The starting design is a helical minibinder of 87 residues: SKAEEAIERLEELIDNGDATASQVAKFLEIIAESGNFDDEIKEKFEELLEKLIKYWEENLEKMDEPSNMGLLDRAEEAISEIQELMQ

Its target is a DUF4279 domain-containing protein from Methylobacterium: MGLPQIEFYFTMFDFEGDPDTITRELGIEPSSISRKGIRRWPHLPPARQNVWTIKSDTPSDVSDLQEHWIQLSALLKPRRPIITKLNAGGGKKFTIWLTCVDGQTGIRLEKDIIDFSSEINAEIEIELIVNE

Backbone model:
């Protein structure tokens, strides 16, 4: 029997310019980047858009979203003004990958993540993985 | 064999227009983990790969969604591993 799992990401996407500018301005090393038109994946088509992503380091078998949020918020909150300014024409989002078990797997979005997401104009996206 | 079943399942999803990035990564990883490639399976995989790339190009917005970057990393790694095993 599997346990519920959470992976939690903050992503800037579809922006203009070099993703390395985000790294430099925020002082945060990304977990992953993608450069529009550059073949990041040799066997797959060139990347569709610029992407800059950080992933929570909290292990995925920790199924409490708040634990993941504590880690990401420690990085992001001190940089809120910069994050608000950076995103030349693109989008921002938090993504929760939730691996479901027993059909009653849930997550709780506490007020703090909702407020911070709103302050920086980020969407919150939930991706459900239902293992069969 | 596991590899043959995974190839057939993924090919069916592609032919029906139903394949997601998650399913692509999953089935490619199953194929890579099987490690048992006779000449028939090699031929089927090369045909699958051609179909997959064409499907991906035709469905780029669905497949290359920002949230899918980890899935794409897994898919690419699996393809590379499969091709190495076939040599």
């Amino acid at each position: 029997m599997g346990l519920p799992q959470i992976e939690f990401y903050f992503t800037m996407f579809d922006f203009e310019g070099d993703p390395d500018t985000i790294t430099r301005e925020l002082g945060i090393e990304p977990s992953s980047i993608s450069r529009k038109g550059i073949r990041r994946w040799p066997h797959l088509p060139p990347a569709r858009q610029n992407v800059w992503t950080i992933k929570s380091d909290t292990p995925s078998d920790v199924s409490d979203l708040q634990e993941h949020w504590i880690q990401l918020s420690a990085l992001l909150k001190p940089r809120r003004p910069i994050i608000t300014k950076l995103n030349a024409g693109g989008g921002k989002k938090f993504t929760i990958w939730l691996t479901c078990v027993d059909g009653q797997t849930g997550i709780r979005l506490e007020k703090d993540i909702i407020d911070f997401s709103s302050e920086i104009n980020a969407e919150i996206e939930i991706e459900l993985i239902v293992n069969e | 064999s596991k590899a043959e079943e995974a190839i057939e399942r993924l090919e069916e999803l592609i032919d029906n227009g139903d394949a997601t990035a998650s399913q692509v990564a999953k089935f490619l990883e199953i194929i890579a983990e099987s490690g048992n490639f006779d000449d028939e399976i090699k031929e089927k995989f090369e045909e699958l790969l051609e179909k997959l790339i064409k499907y991906w190009e035709e469905n780029l917005e669905k497949m290359d969604e920002p949230s899918n970057m980890g899935l794409l990393d897994r898919a690419e790694e699996a393809i590379s591993e499969i091709q190495e095993l076939m040599q």

All structures and binding effects here are model predictions, and none is an experimental finding.

The binder's fourth helix lies against the target's strands, with Met69 among target Ser32, Ile33, Trp41 and Val51, and Leu71 on target Trp97. Its third and fourth helices flank the target loop running from Arg40 to Gln49. The starting design is the first template, the best design so far, on which mutations are made and against which they are judged.

Following L60Q, the complex is predicted to show impaired binding. Binder Leu60, in the third helix, rests against target Arg48, whereas glutamine lies against Pro45. Nearby, binder Asp64 loses its backbone hydrogen bond to Arg48. Leucine probably supports the aliphatic part of the arginine better than a polar amide can. The template is unchanged.

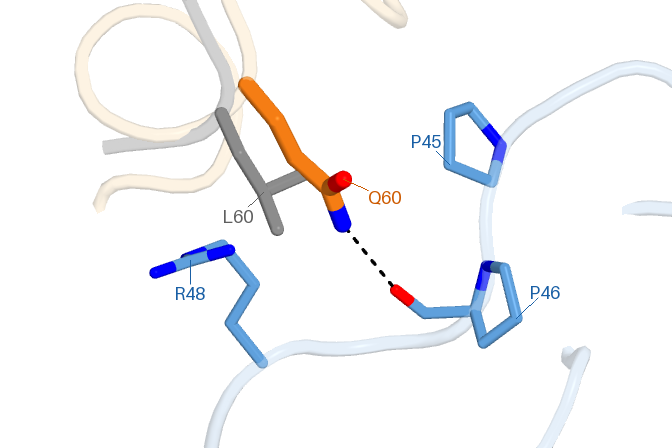
L60Q beside target Pro45, Pro46 and Arg48, with the old side chain gray, the new one orange and target residues blue. The close-ups each come from a single predicted structure, whose polar contacts are dashed; only those that persist from model to model count as bonds in the text.

With S22A/W56N, the target is predicted to be bound far better than by the template. Position 22, in the second helix, has no steady target contact with either residue. In the third helix, Trp56 lay on target Leu44 and Pro45; asparagine keeps the Leu44 contact and adds a hydrogen bond to the backbone of His43. Binder Leu49 and Ile53 now reach His43 and Leu60 reaches Pro45, while Gln83 lets go of His43. A smaller, polar residue may let the helix settle against the loop, though neither mutation is tested alone. This design becomes the template.

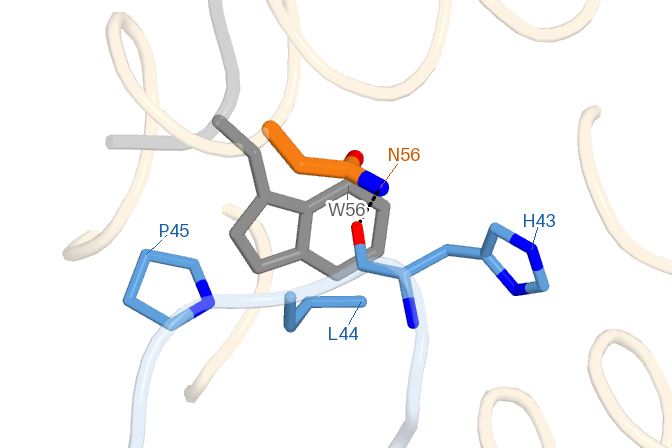
W56N with target His43, Leu44 and Pro45.

The L60N/M69H variant is expected to be a far worse binder than the template. Asn60 keeps the leucine's contacts with target Pro45 and Arg48. His69 forms a hydrogen bond with target Ser34 and still touches Trp41 and Val51, but gives up Ser32, Ile33 and Arg40. A rigid ring may fill this site less well than flexible methionine. However, binder Asp64 again loses its backbone bond to Arg48, so either mutation could be responsible. Neither is kept.

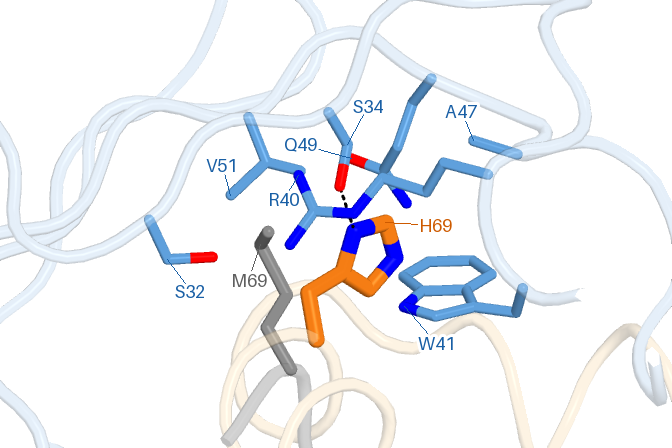
M69H among target Ser32, Ser34, Arg40, Trp41 and Val51.

If the binder undergoes I53Q/E65D, its complex is predicted to form far less readily. Gln53 only grazes target Pro42 and His43, where isoleucine sat against the histidine, and binder Leu49 also leaves that ring. In the loop before the fourth helix, Asp65 keeps the salt bridge to target Lys93 and is no longer close to the like charge of Glu125. That looks harmless, so the contacts do not fully explain the size of the loss. The template stays.

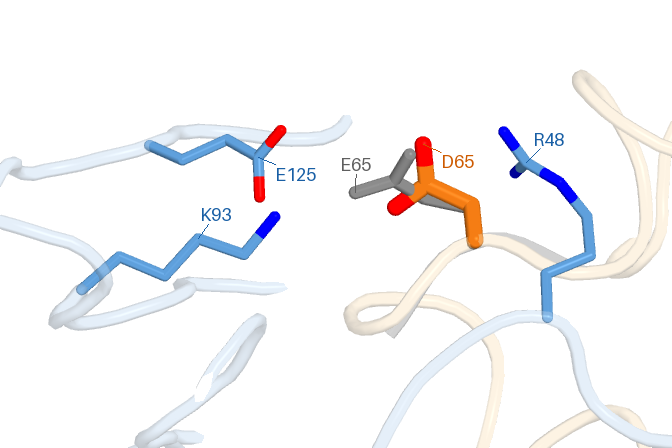
E65D near target Arg48, Lys93 and Glu125.

Following I53T, the modelled complex is about as stable as the template's. Threonine hardly reaches target His43, binder Leu49 loses that contact too, and binder Glu65 parts from both Lys93 and Glu125 on the target. Close packing from positions 49 and 53 therefore seems dispensable, and its loss is unlikely to account alone for the previous result. The template retains Ile53.

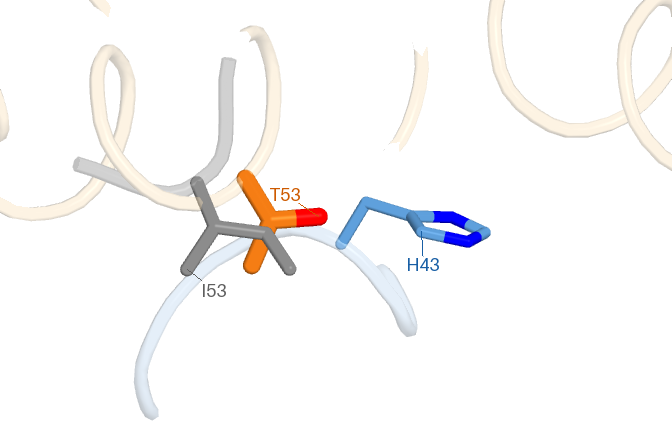
I53T next to target His43.

With M69Q/E76R, the complex is predicted to show severely impaired binding. The variant has no reliable placement, so only the old contacts can be read. Binder Met69 filled the site around target Trp41 and Val51. Binder Glu76, further along the fourth helix, lay against Trp41 and Pro42 and hydrogen-bonded to both the backbone and side chain of His43. Glutamine makes the first position more polar and arginine reverses the charge of the second, either of which could be costly. Both are discarded.

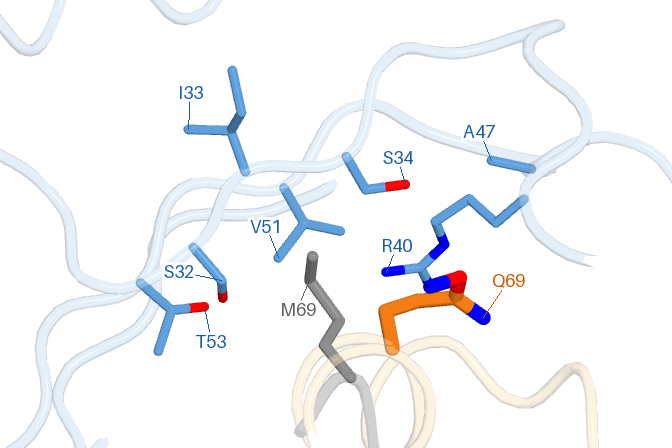
M69Q with target Ser32, Ile33, Arg40, Val51 and Thr53.

Following L71S/E76W, the target is expected to be bound far worse than by the template. Ser71 scarcely meets target Trp97, which leucine covered. Trp76 lies against target Trp41, His43 and Leu44 without the glutamate's hydrogen bonds. The binder shifts, and its Asn56 and Glu57 lose their packing on the target loop. Added bulk apparently fails to make up for the lost polar bonds and nonpolar cover, and the template stands.

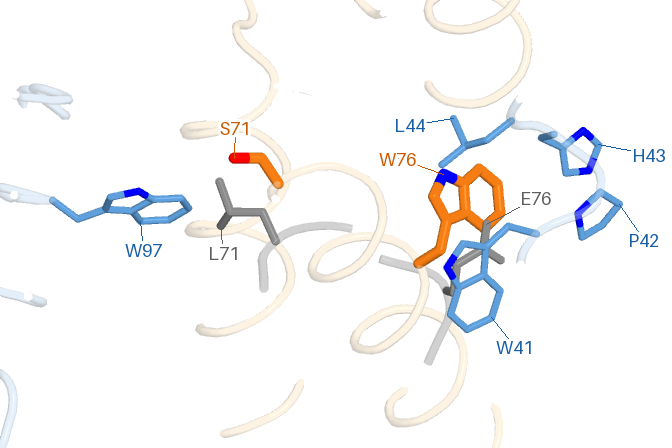
E76W and L71S with target Trp41, Pro42, His43, Leu44 and Trp97.

The N56D/E76R variant is predicted to be a much poorer binder than the template. Its position on the target is uncertain. Both original binder residues hydrogen-bonded to the backbone of target His43. Aspartate lacks asparagine's amide donor, and arginine cannot accept hydrogen bonds as glutamate does, so both holds on the loop may be disrupted. Neither mutation goes forward.

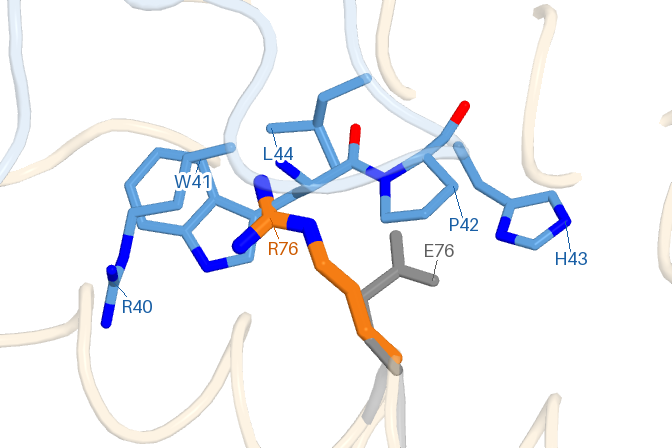
E76R, laid onto the template's pose, beside target Arg40 through Leu44.

If the binder undergoes L49F/E61D, the complex is expected to form much less readily. In the third helix, Phe49 touches target His43 as leucine did. Glu61 lay along target Arg48, while the shorter aspartate makes a backbone hydrogen bond to it instead. Binder Glu57 leaves target Pro45, and binder Glu65 loses its bridge to Lys93. Looser packing along the loop is plausible, but the cost cannot be assigned to one mutation. The template is retained.

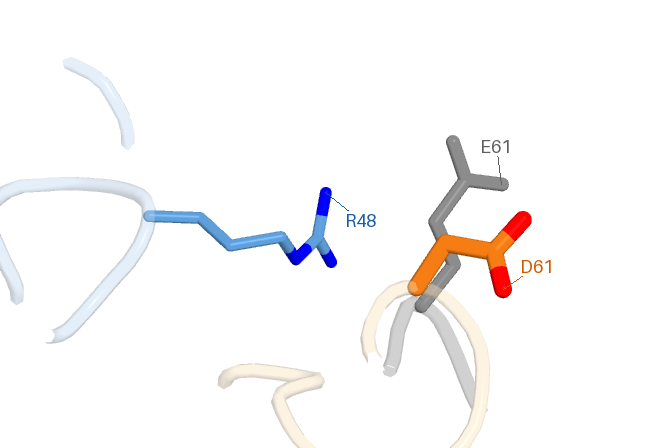
E61D beside target Arg48.

Following I53M/L72A, the complex is predicted to be far less stable. No dependable pose emerges. Binder Ile53 touched target His43, and Leu72, in the fourth helix, sat against target Trp41 and Leu44. Alanine would probably leave a gap between those hydrophobic residues. Since position 53 tolerates threonine, L72A is the likelier cause, although methionine could bring its own problems. The pair is dropped.

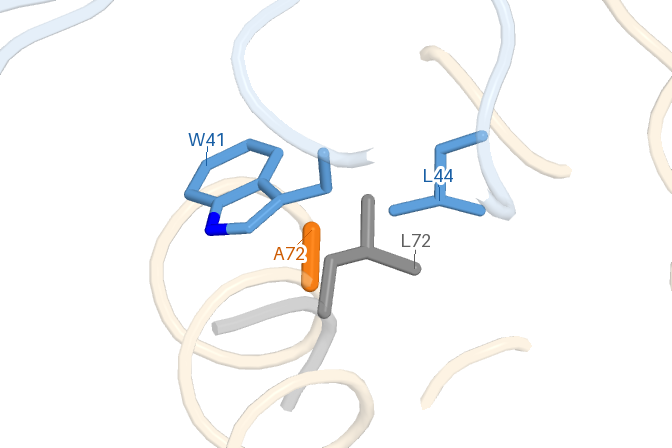
L72A facing target Trp41 and Leu44.

With L71M, the complex is predicted to show improved binding. Methionine rests on target Trp97 as leucine did, and its longer, flexible, sulfur-containing side chain may fit the indole better. Binder Ala22 also reaches Trp97, and salt bridges appear from binder Arg9 to target Glu132 and from binder Arg74 to target Glu7, while Met69 loses touch with target Arg40. The Ala22 and Arg74 contacts also arise in poorer designs, so they are not sufficient by themselves. This design becomes the template.

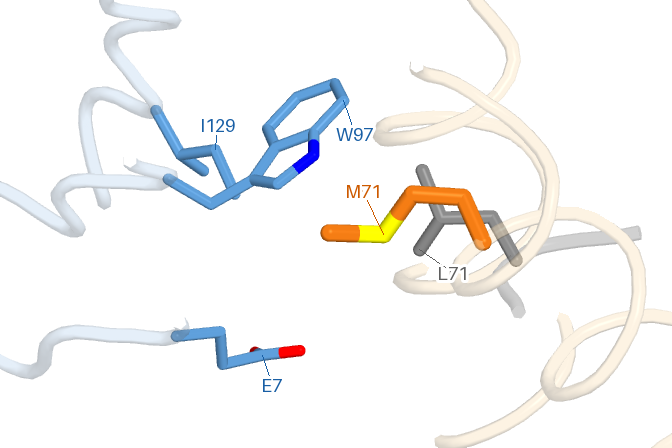
L71M with target Glu7, Trp97 and Ile129.

Following K26P, the target is predicted to be bound much more weakly than by the template. Binder Lys26 only brushes target Asn131 and Glu132, and proline has no steady contact. Yet binder Arg9 loses its bridge to Glu132, and Asp64 its backbone bond to Arg48. Proline lacks a backbone NH and probably distorts the second helix, which would explain a large effect from a peripheral position. Lys26 stays.

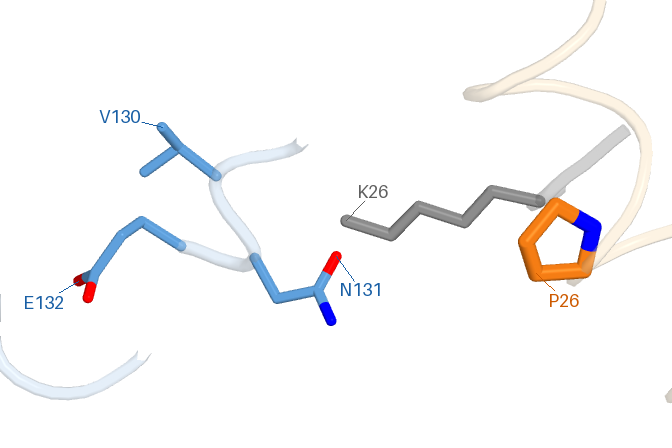
K26P near target Val130, Asn131 and Glu132.

The K26D/N68Y variant is expected to be a far worse binder than the template. It cannot be placed with confidence. Aspartate would bring a negative charge near target Glu132. Asn68, in the binder's fourth helix, only skims target Trp97, and a bulky tyrosine might crowd that area. These explanations remain untested separately, and the template is unchanged.

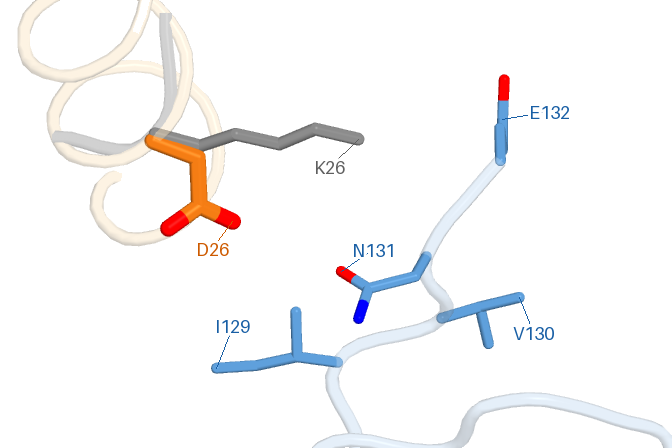
K26D, laid onto the template's pose, near target Ile129 through Glu132.

If the binder undergoes R74Y, its complex is predicted to form far less readily. Arg74, in the fourth helix, pairs with target Glu7, and neutral tyrosine cannot make that salt bridge. With no trustworthy pose the mechanism is uncertain, but this single mutation suggests that a long, positive side chain suits the site. Arg74 is kept.

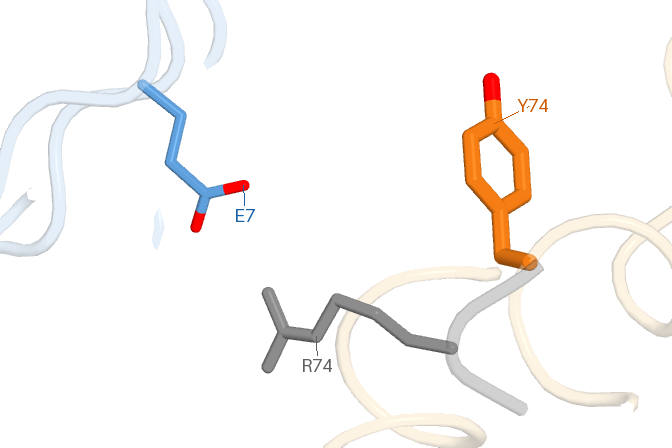
R74Y, laid onto the template's pose, opposite target Glu7.

Following M71Q/E76K, the modelled complex is much less stable. The variant finds no well-defined position. Glutamine would offer target Trp97 a polar amide in place of methionine, while lysine would remove the carboxylate that bonds to target His43 and add a positive charge near Arg40. Both could hurt, and neither is adopted.

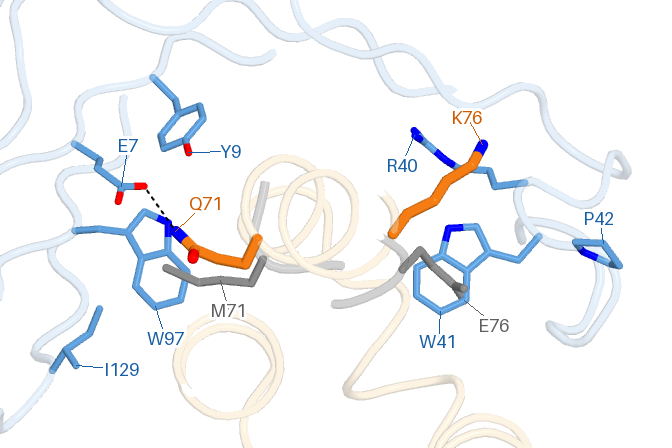
E76K and M71Q with target Glu7, Arg40, Trp41, Pro42 and Trp97.

With E57D/S67N, the complex is predicted to show greatly impaired binding. The pose is again unresolved. Binder Glu57 lay on target Pro45, which aspartate may be too short to reach. Ser67, at the start of the fourth helix, made a backbone hydrogen bond to target Trp97 and another hydrogen bond to Glu125, and asparagine may be too large so close to the strands. The template stays.

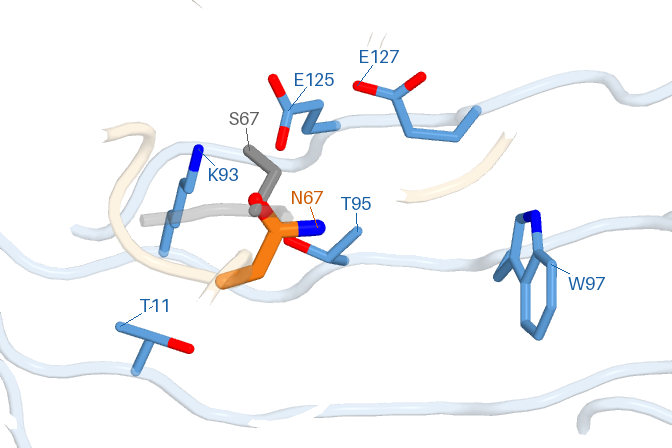
S67N among target Thr11, Lys93, Thr95, Trp97, Glu125 and Glu127.

The best design overall carries S22A/W56N/L71M. It has a confidently modelled interface and is predicted to bind far better than the starting design: SKAEEAIERLEELIDNGDATAAQVAKFLEIIAESGNFDDEIKEKFEELLEKLIKYNEENLEKMDEPSNMGMLDRAEEAISEIQELMQ

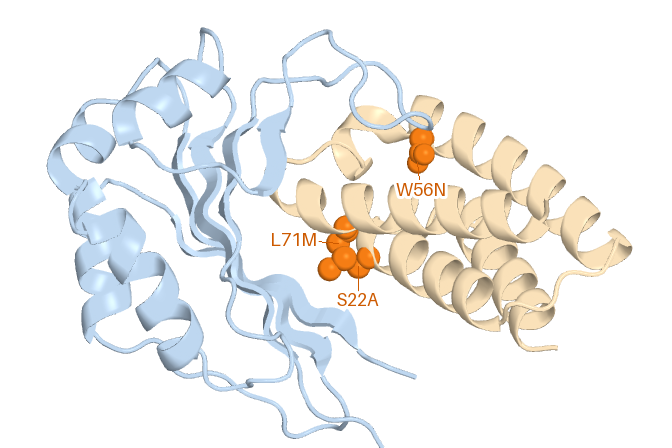
The final complex, with the target pale blue, the binder pale orange and the side chains that differ from the start as orange spheres.

The predictions favor a binder that holds both the target's strands and its protruding loop. On the strands, they favor methionine at binder position 71 against Trp97 and arginine at 74 opposite Glu7. Along the loop, leucine at 60 suits Pro45 and Arg48, beside binder Asp64, which hydrogen-bonds to the arginine. Single mutations support the choices at 60, 71 and 74.

Evidence from paired mutations points to hydrogen bonds with target His43 from asparagine at 56 and glutamate at 76, flexible nonpolar packing from methionine at 69 around Trp41 and Val51, leucine at 72 against Trp41 and Leu44, and a small hydroxyl side chain at 67 near Glu125. Position 53 tolerates threonine. The predictions disfavor proline at 26 and, less certainly, polar replacements at 69 and 71, a smaller residue at 72, and positive or aromatic residues at 76.